The target is the pilus formation protein N-terminal domain-containing protein from Prevotellaceae.

Target sequence: MKRMNLSKWTISLLCVCFISLTSCDKTDFDAKERQEMKRKESEKKKQEEEKKKQEEEKKKKEEEEKKKQEEEKKKQEEEKKKKEEEEKKRREEEERKKTQLILDPSTLTLSPIEAKNVYIKNGTAPYEVNALDKKIALITLHNDRNFFVVTGGYSGETEIVVTDKNKKTAKITVKVKGQKLSALKFSKASVGLSVGQMEKVNIQSGAYPYKASAEDNNIVKVDVSDATITIKALKIGTTVINVSDRDGRKGRISVTVTK

Starting nanobody, numbered sequentially along the chain: QVQLVESGGGMVQPGGSLRLSCAASGFTFSDDAFSWVRRAPGKGPEWVSYINNKSTQILYADSVKGRFTISRDNAKNTLYLQMNSLKPEDTALYYCARVEVSEHPRTYWGQGTQVTVSS

Structure prediction before any mutation:
């Protein structure tokens, strides 16, 4: 609770007005006393203002010192935390150097475009993940994770080499299955034509581009465009059309030409 | 409700250019890797190009290297294939293939867009 302090200095001045008829000397004396009281009051106010300013300056300096001490304490705590984190990381790194890098699985078989994870154990990120043949094994790596994704590309076999931050290495063998059937598939395996007729046969497997040729080109004319074989009958007889693809897959179409 | 929608295919003469697009929805596009795969009539799938999630690994089949350019725009959830100097052997149905990065990754395919190169 704040109490108001009231000054009663004005009451003493009222008595002077009643005696003014008797003496001019009292009036002069009262004016001097009033002027001196105003001076003392002004000096007291100045001293109080100065004391207040000094107290405010002292409080500001104390606040500034407290702020400095808090900032210094915060910096020391941050430094201590950083040192503890560095020591923890160093201990973890030493432990990981003692253990072998492990890939799970250690071998992988994929169909083309099929994807599977390979998990990395006992290693320290970041990892370098390199396929010896990048066309066979396509790699997706996320540096913030302990696995990578292998997607099958071209058929064949390759190795992927994984290296961690500490130069530990591991390998995984990746096989991408090809189409083991070497025979090309056709919409028709045999074709019967009359002389002068044309027939189309679609190639239903294999890899573009294709080649097609007749064993006896006097009997039929053969053209291939995209995956379509066009056969024109020229002469009565029987022949075979040999078809191959980019990768060496082969197929045969039997053709019989009659009248 | 994963969706991959290819577009931009068409008929073009040899030496021409096309730009394919693959609009993706129903998943976080920026987390995944993508491939373009093509399938000619009567043929099995042929890998064409690959781009990882951060565009830091980009690969091409030898048959298209120097002619095709794969790119992605993660802000638009769209994969692109710029095809220049097109040849008749590039005629195929082109698919974008998404490889989900997860514990059990799956490959997702769109319906494809037809590219036909003939005179």
């Amino acid at each position: 609770m704040k109490r108001m302090n009231l000054s009663k200095w004005t009451i003493s001045l009222l008595c002077v007005c009643f005696i003014s008829l008797t003496s001019c000397d009292k009036t002069d004396f009262d004016a001097k006393e009033r002027q001196e009281m105003k001076r003392k009051e002004s000096e007291k106010k100045k001293q109080e203002e100065e004391k207040k300013k000094q107290e405010e300056e002292k409080k500001k300096k104390e606040e500034e010192e407290k702020k400095k001490q808090e900032e210094e304490k915060k910096k020391q705590e941050e430094e201590k935390k950083k040192k503890e984190e560095e020591e923890k990381k160093r201990r973890e790194e030493e432990e990981r150097k003692k253990t072998q890098l492990i890939l799970d699985p250690s071998t992988l078989t994929l169909s083309p475009i099929e994807a599977k994870n390979v998990y990395i154990k006992n290693g320290t990120a970041p990892y370098e993940v390199n396929a010896l043949d990048k066309k066979i094994a396509l790699i997706t790596l996320h540096n913030d994770r302990n696995f990578f994704v292998v997607t099958g590309g071209y058929s064949g076999e390759t190795e992927i080499v994984v290296t961690d931050k500490n130069k530990k290495t591991a390998k995984i063998t990746v096989k991408v299955k090809g189409q083991k059937l070497s025979a090309l598939k056709f919409s028709k395996a045999s074709v019967g034509l009359s002389v002068g007729q044309m027939e189309k046969v679609n190639i239903q497997s294999g890899a573009y581009p294709y080649k097609a040729s007749a064993e006896d080109n006097n009997i039929v004319k053969v053209d291939v465009s995209d995956a379509t074989i066009t056969i024109k009958a020229l002469k009565i007889g029987t022949t075979v059309i040999n078809v191959s693809d980019r990768d060496g897959r082969k197929g045969r179409i039997s053709v019989t030409v009659t009248k | 409700q994963v969706q991959l929608v290819e577009s931009g295919g068409g008929m073009v003469q040899p030496g021409g250019s096309l730009r394919l697009s693959c609009a993706a929805s129903g998943f976080t596009f920026s987390d995944d890797a993508f491939s373009w795969v093509r399938r000619a009539p009567g043929k099995g799938p042929e890998w064409v190009s690959y781009i990882n999630n951060k565009s830091t690994q980009i690969l091409y089949a030898d048959s298209v290297k120097g002619r095709f350019t794969i790119s992605r725009d993660n802000a638009k959830n769209t994969l692109y294939l710029q095809m220049n100097s097109l040849k008749p052997e590039d005629t195929a149905l082109y698919y974008c293939a998404r490889v989900e990065v997860s514990e059990h990754p799956r490959t997702y395919w769109g319906q494809g867009t037809q590219v036909t190169v003939s005179s």

All structures and binding outcomes described here come from computational prediction, not from measurement.

The first candidate carries Ser102Lys in the nanobody's CDR3, where the backbone of the serine hydrogen-bonds to the target's Asn117. Predicted affinity declines from the baseline, which for now is the starting design. The lysine cannot be placed reliably, but a long, positive side chain may be a poor fit for this part of the loop. Serine stays.

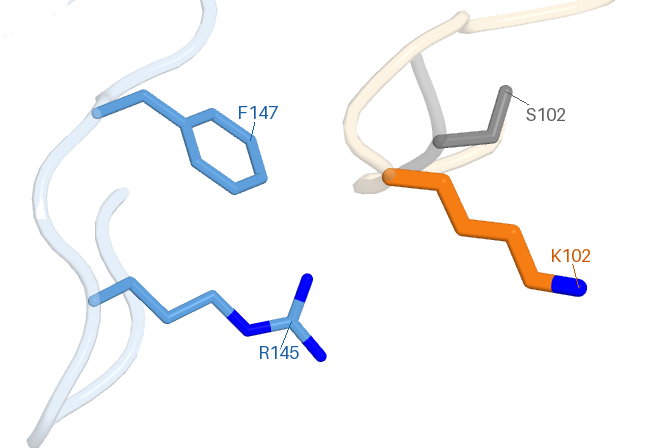
Ser102Lys, with the old side chain in gray, the new one in orange, and the target's Arg145 and Phe147 in blue. Here and below, any dashes link polar atoms that lie close in one sampled model; the description keeps to bonds found in a majority of the models.

Pro105Leu replaces a CDR3 proline that rests against the target's Ala115, Lys116, Asn117 and Val149. This candidate is predicted to bind on par with the baseline. The leucine's contacts are uncertain, though the tie suggests that the proline ring is not essential. A tie leaves the baseline as it is.

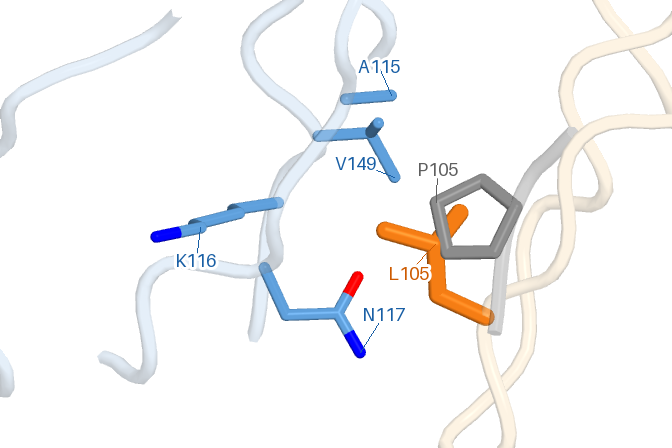
Pro105Leu beside the target's Ala115, Lys116, Asn117 and Val149.

In CDR2, Leu59Arg alters a residue that leans on the target's Lys134. Carrying this change, the modelled complex appears about as stable as the baseline. The arginine touches the target's Lys134 and Leu138, and the binder's Val99 settles against the target's Thr151. The added packing may be offset by repulsion between the arginine and Lys134, and leucine is retained.

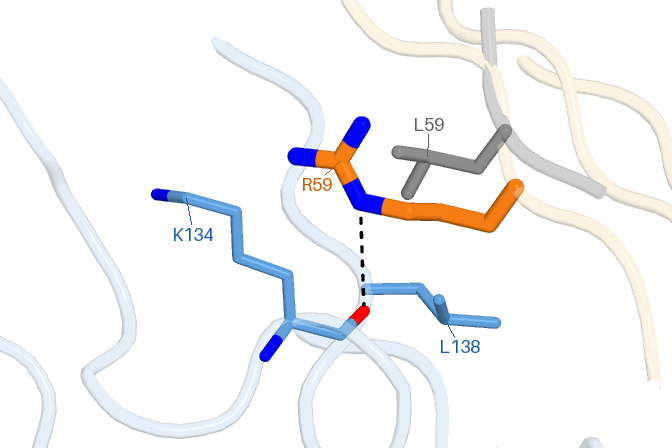
Leu59Arg with the target's Lys134 and Leu138.

Val101Asp+Pro105Tyr changes two CDR3 residues: the valine lies against the target's His142, Phe147 and Val149, and the proline covers Val149 and the strand from Ala115 to Asn117. When the pair is introduced, the predicted complex is weaker, and neither change is kept. Neither new side chain has a dependable position. Putting a carboxylate on a largely nonpolar patch could be costly, but so could the tyrosine's bulk.

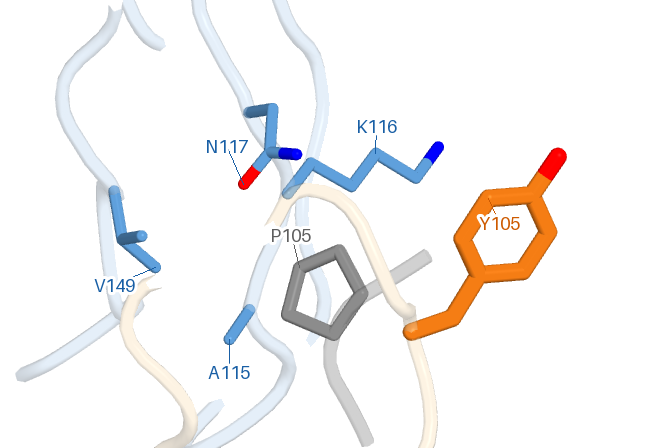
Pro105Tyr laid onto the baseline pose, with the target's Ala115, Lys116, Asn117 and Val149.

Tyr50Asp+Pro105Leu pairs the earlier proline change with one in CDR2. The binder's Tyr50 packs against the target's Leu138 and hydrogen-bonds to Thr140 and the backbone of Ile139. Computed affinity falls below the baseline, which stands. No trustworthy pose emerges, but because Pro105Leu alone makes little difference, Tyr50Asp is the likelier cause. Aspartate has neither the ring to cover a leucine nor the reach of the tyrosine hydroxyl.

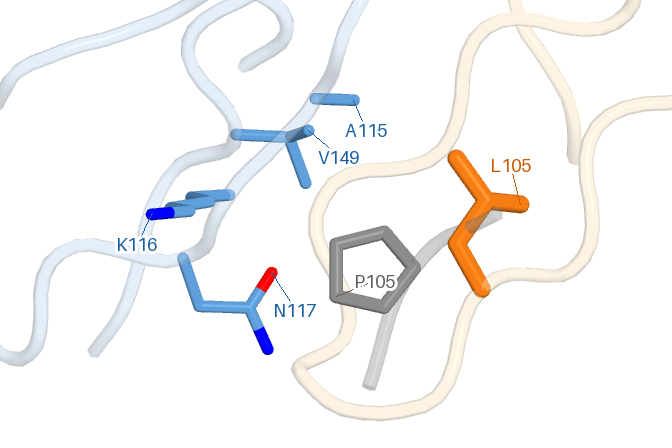
Pro105Leu laid onto the baseline pose, near the target's Ala115, Lys116, Asn117 and Val149.

Asn53Trp+Val99Ile involves a CDR2 asparagine that just grazes the target's His142 and a CDR3 valine in faint contact with its Ala115, Val149 and Thr151. The candidate is expected to bind more tightly, and it becomes the baseline. Trp53 lies against the target's Thr140 and His142 and hydrogen-bonds to the backbone of Leu141, while Ile99 meets Thr151 on the target.

Elsewhere, the binder's Asp31 and Val101 gain backbone hydrogen bonds to the target's His142 and Arg145 respectively, and its Ser102 loses the bond to Asn117. Both larger side chains plausibly fill spare room, with the indole adding a hydrogen bond donor, but the credit cannot be divided between them.

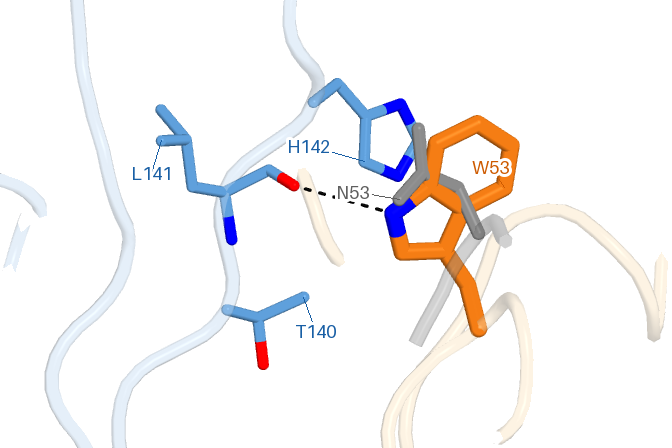
Asn53Trp with the target's Thr140, Leu141 and His142.

Leu59Tyr+Glu103Ala replaces the leucine beside the target's Lys134 and a CDR3 glutamate that packs against the target's Tyr119 and Phe147 while its backbone bonds to Asn117. With both changes, the modelled complex appears far less stable than the baseline, and both are dropped. The new contacts cannot be determined. Alanine may give up useful packing on the aromatic rings, tyrosine may fit poorly at position 59, or both.

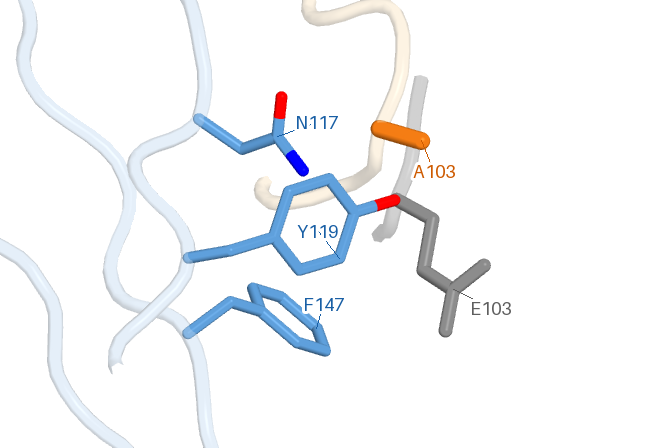
Glu103Ala laid onto the baseline pose, with the target's Asn117, Tyr119 and Phe147.

In CDR1, Ala33Lys changes a residue whose methyl group sits against the target's Thr140. When lysine is introduced, the complex is predicted to be far weaker, so alanine stays. The candidate has no reliable pose. Since the binder's Tyr50 and Trp53 also gather around that threonine, there is probably little room for a long, charged side chain.

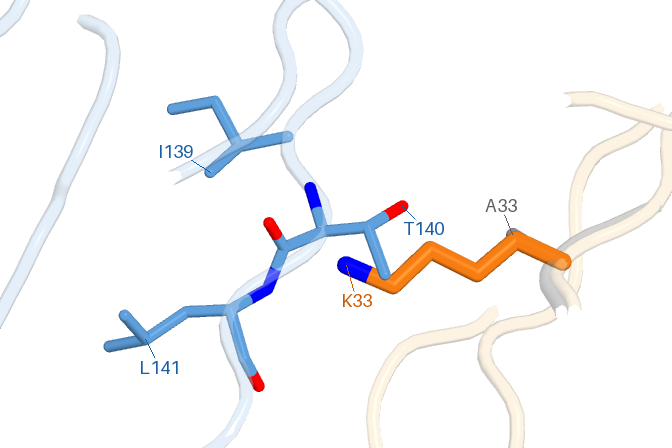
Ala33Lys laid onto the baseline pose, with the target's Ile139, Thr140 and Leu141.

Ile99Tyr exchanges the CDR3 isoleucine that contacts the target's Thr151. Predicted affinity drops steeply from the baseline, and isoleucine is retained. The tyrosine's placement is unresolved, but a site that accepts valine and isoleucine may be too cramped for a rigid ring tipped with a hydroxyl.

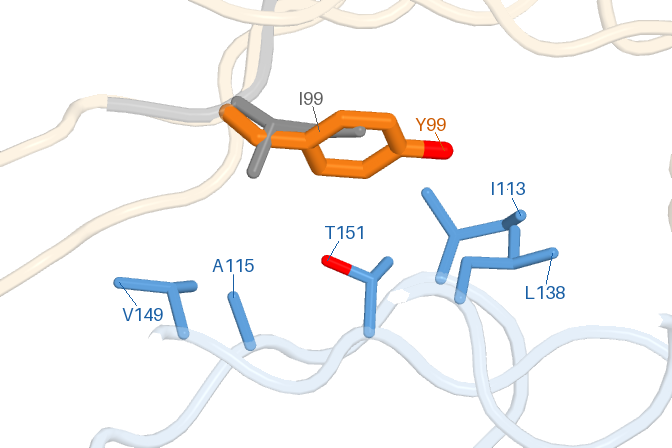
Ile99Tyr laid onto the baseline pose, among the target's Ile113, Ala115, Leu138, Val149 and Thr151.

Gln57Glu puts a charge on a CDR2 residue that only brushes the target's Lys134 and Ile139. Binding is expected to be roughly level with the baseline, so the change is not carried forward. The glutamate forms a salt bridge with that lysine, and the binder's Ser102 and Glu103 gain backbone hydrogen bonds to the target's Asn117 and Tyr119 respectively. Such polar contacts may do little more than repay the cost of displacing water.

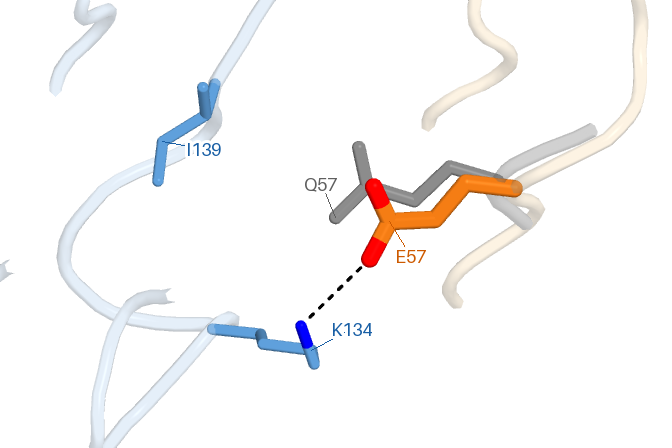
Gln57Glu with the target's Lys134 and Ile139.

Tyr50Glu+Ser102Met replaces the tyrosine on the target's Leu138 to Thr140 strand, along with a serine that now only skims the target's Asn117, Phe147 and Val149. Carrying the pair, the computed complex appears much less stable than the baseline, and the pair is set aside. Neither residue can be positioned with confidence. The result echoes the earlier candidates with an acid at 50 or a longer side chain at 102, and either change could be responsible.

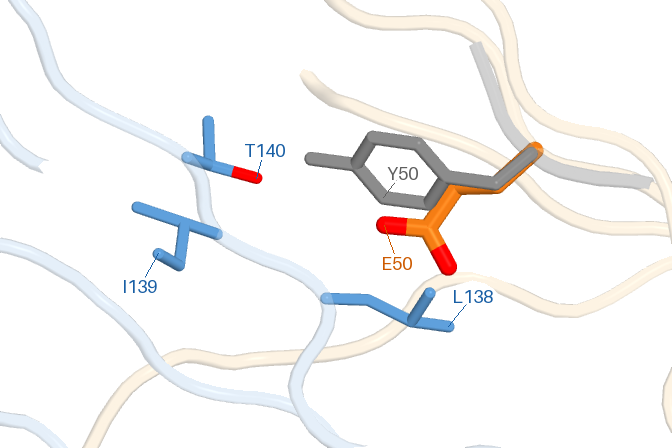
Tyr50Glu laid onto the baseline pose, with the target's Leu138, Ile139 and Thr140.

Trp53Tyr swaps one aromatic residue for another where tryptophan covers the target's Thr140 and His142 and bonds to the Leu141 backbone. With tyrosine in place, the predicted complex is weaker. Tyr53 makes no lasting contact with the target. The binder also loses the backbone bonds from Asp31 and Val101, and its Tyr50 no longer packs against the target's Leu138. Tryptophan stays, and its broader ring and NH donor seem to help seat its neighbours too.

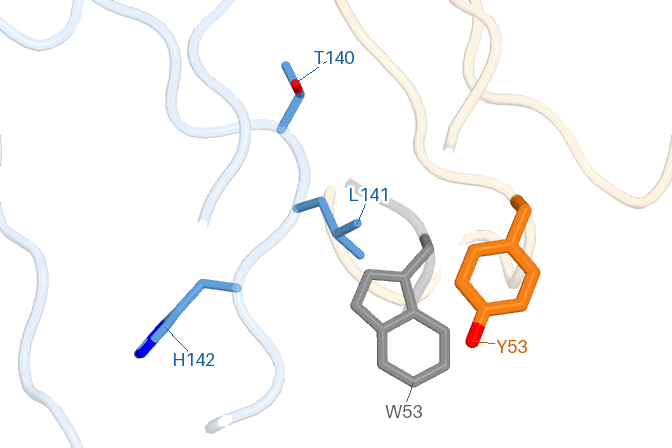
Trp53Tyr with the target's Thr140, Leu141 and His142.

Next door in CDR2, Asn52Asp changes a residue with no persistent target contact. Predicted affinity improves, and this candidate becomes the baseline. The aspartate makes no persistent contact either, so the contacts do not explain the gain.

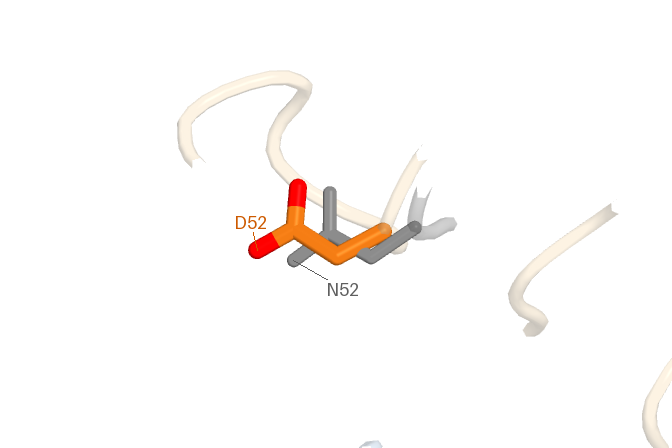
Asn52Asp, with no target residue near enough to be drawn.

Pro105Glu returns to the proline lying over the target's Ala115, Lys116, Asn117 and Val149. The candidate is predicted to bind about as well as the baseline, and proline remains. The glutamate packs against the target's Lys116 and Asn117 and hydrogen-bonds to the latter's backbone. The binder's Val101 gains contact with the target's Phe147, and Ser102 regains its backbone bond, but Glu103 loses its hold on the target's Asn117, Tyr119 and Phe147. The loop apparently trades one set of contacts for another of similar worth.

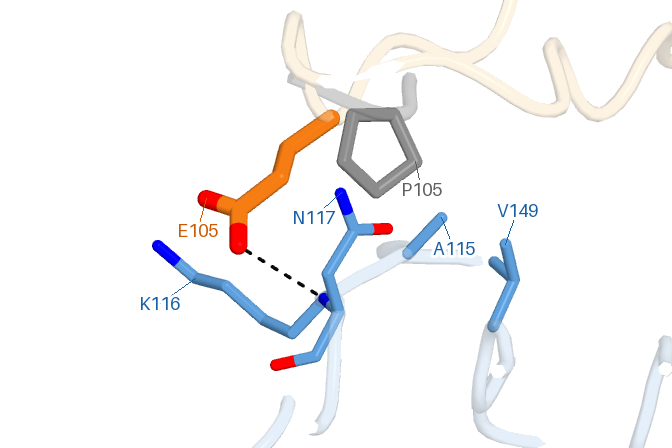
Pro105Glu with the target's Ala115, Lys116, Asn117 and Val149.

Further along CDR3, Thr107Ile replaces a threonine that touches the target's Ile113 and hydrogen-bonds to its backbone. Carrying isoleucine, the modelled complex appears more stable, and the change joins the baseline. Ile107 packs across the target's Ile113, Glu114 and Ala115, and the binder's framework residue Pro45 gains a backbone hydrogen bond to the target's Gln179. Wider nonpolar coverage of this strand seems to outweigh the lost hydroxyl bond.

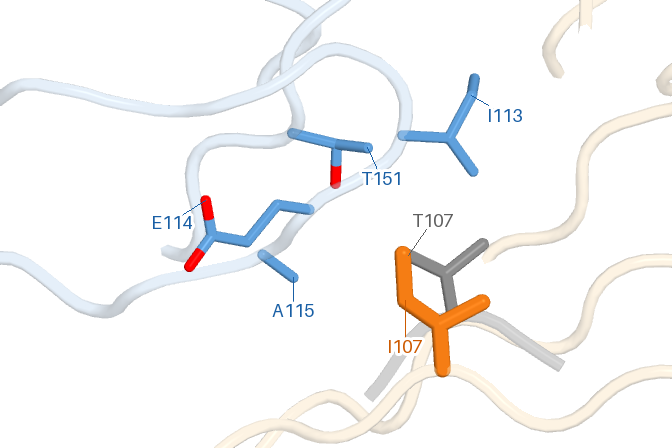
Thr107Ile with the target's Ile113, Glu114, Ala115 and Thr151.

Val101Thr alters a CDR3 valine that now rests on the target's Thr140, His142 and Val149 and bonds through its backbone to Arg145. When threonine is introduced, predicted binding is essentially no different, and valine is kept. The threonine preserves these contacts except the one with Val149. The binder's Pro45 also loses its backbone bond, and its Trp47 parts from the target's Leu138. Threonine's close resemblance to valine in shape probably explains the tolerance.

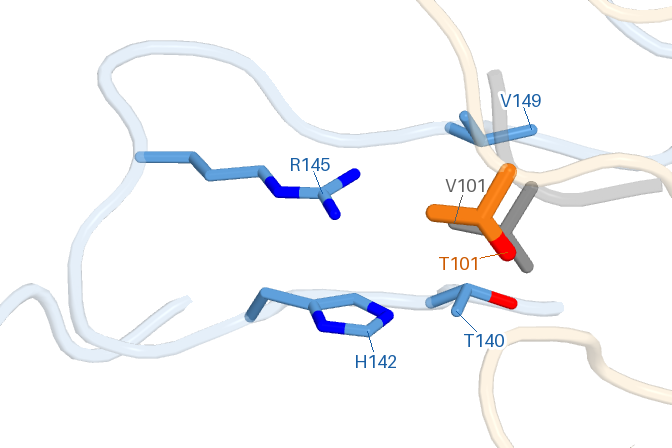
Val101Thr with the target's Thr140, His142, Arg145 and Val149.

Ile99Glu+Ser102Tyr changes the isoleucine on the target's Thr151 and the serine lightly touching the target's Asn117, Phe147 and Val149. Computed affinity falls far below the baseline, and neither change is adopted. No dependable pose is available. A charge in the isoleucine's place and a bulky ring in the serine's are both plausible causes.

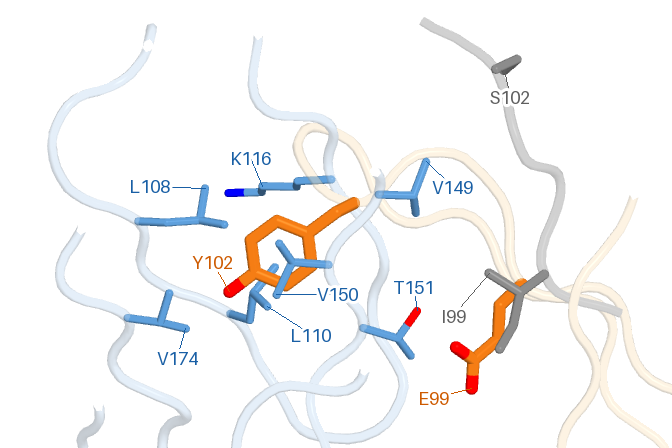
Ile99Glu+Ser102Tyr laid onto the baseline pose, with target residues including Lys116, Val149, Val150 and Thr151.

The best design overall carries Asn52Asp+Asn53Trp+Val99Ile+Thr107Ile. It is predicted to bind far better than the starting nanobody, and its interface is modelled with confidence.

Final sequence: QVQLVESGGGMVQPGGSLRLSCAASGFTFSDDAFSWVRRAPGKGPEWVSYIDWKSTQILYADSVKGRFTISRDNAKNTLYLQMNSLKPEDTALYYCARIEVSEHPRIYWGQGTQVTVSS

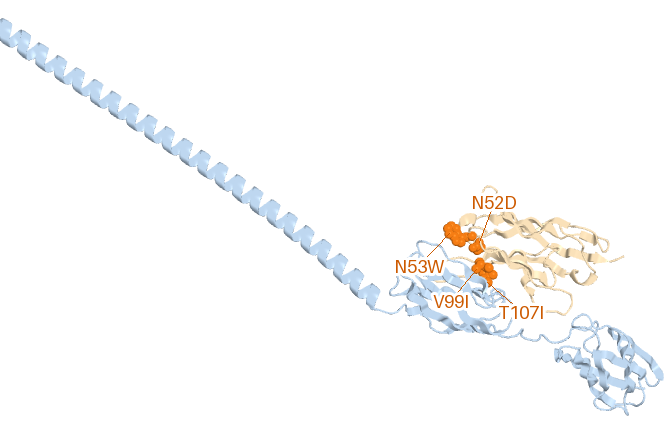
The whole final complex, with the target in pale blue, the binder in pale orange, and the side chains that differ from the start as orange spheres.

Against this target, the predictions favor close packing on its strands, supported by hydrogen bonds to the backbone. The target's stretch from Leu138 to His142 is best served by tyrosine at binder position 50 and tryptophan at 53, each offering a ring and a hydrogen bond donor, with a small alanine at 33. Aspartate is preferred to asparagine at 52, although it has no steady contact with the target.

In CDR3, the predictions favor compact, branched side chains: isoleucine at 99 against the target's Thr151, valine or threonine at 101, and isoleucine at 107 along the target's Ile113 to Ala115. The binder's Glu103 is prudent to keep, though it is never changed alone. The framework, untested here, also contributes, with Val37, Trp47 and Trp109 surrounding the target's Ile113 and Asp62 forming a salt bridge with the target's Lys135.

Binder positions 57, 59 and 105 tolerate the single changes tried, but extra contacts there bring no predicted gain. The predictions argue against lysine at 33 or 102 and tyrosine at 53 or 99. On the less direct evidence of paired changes, they also discourage acids at 50, 99 or 101 and other large side chains at 102.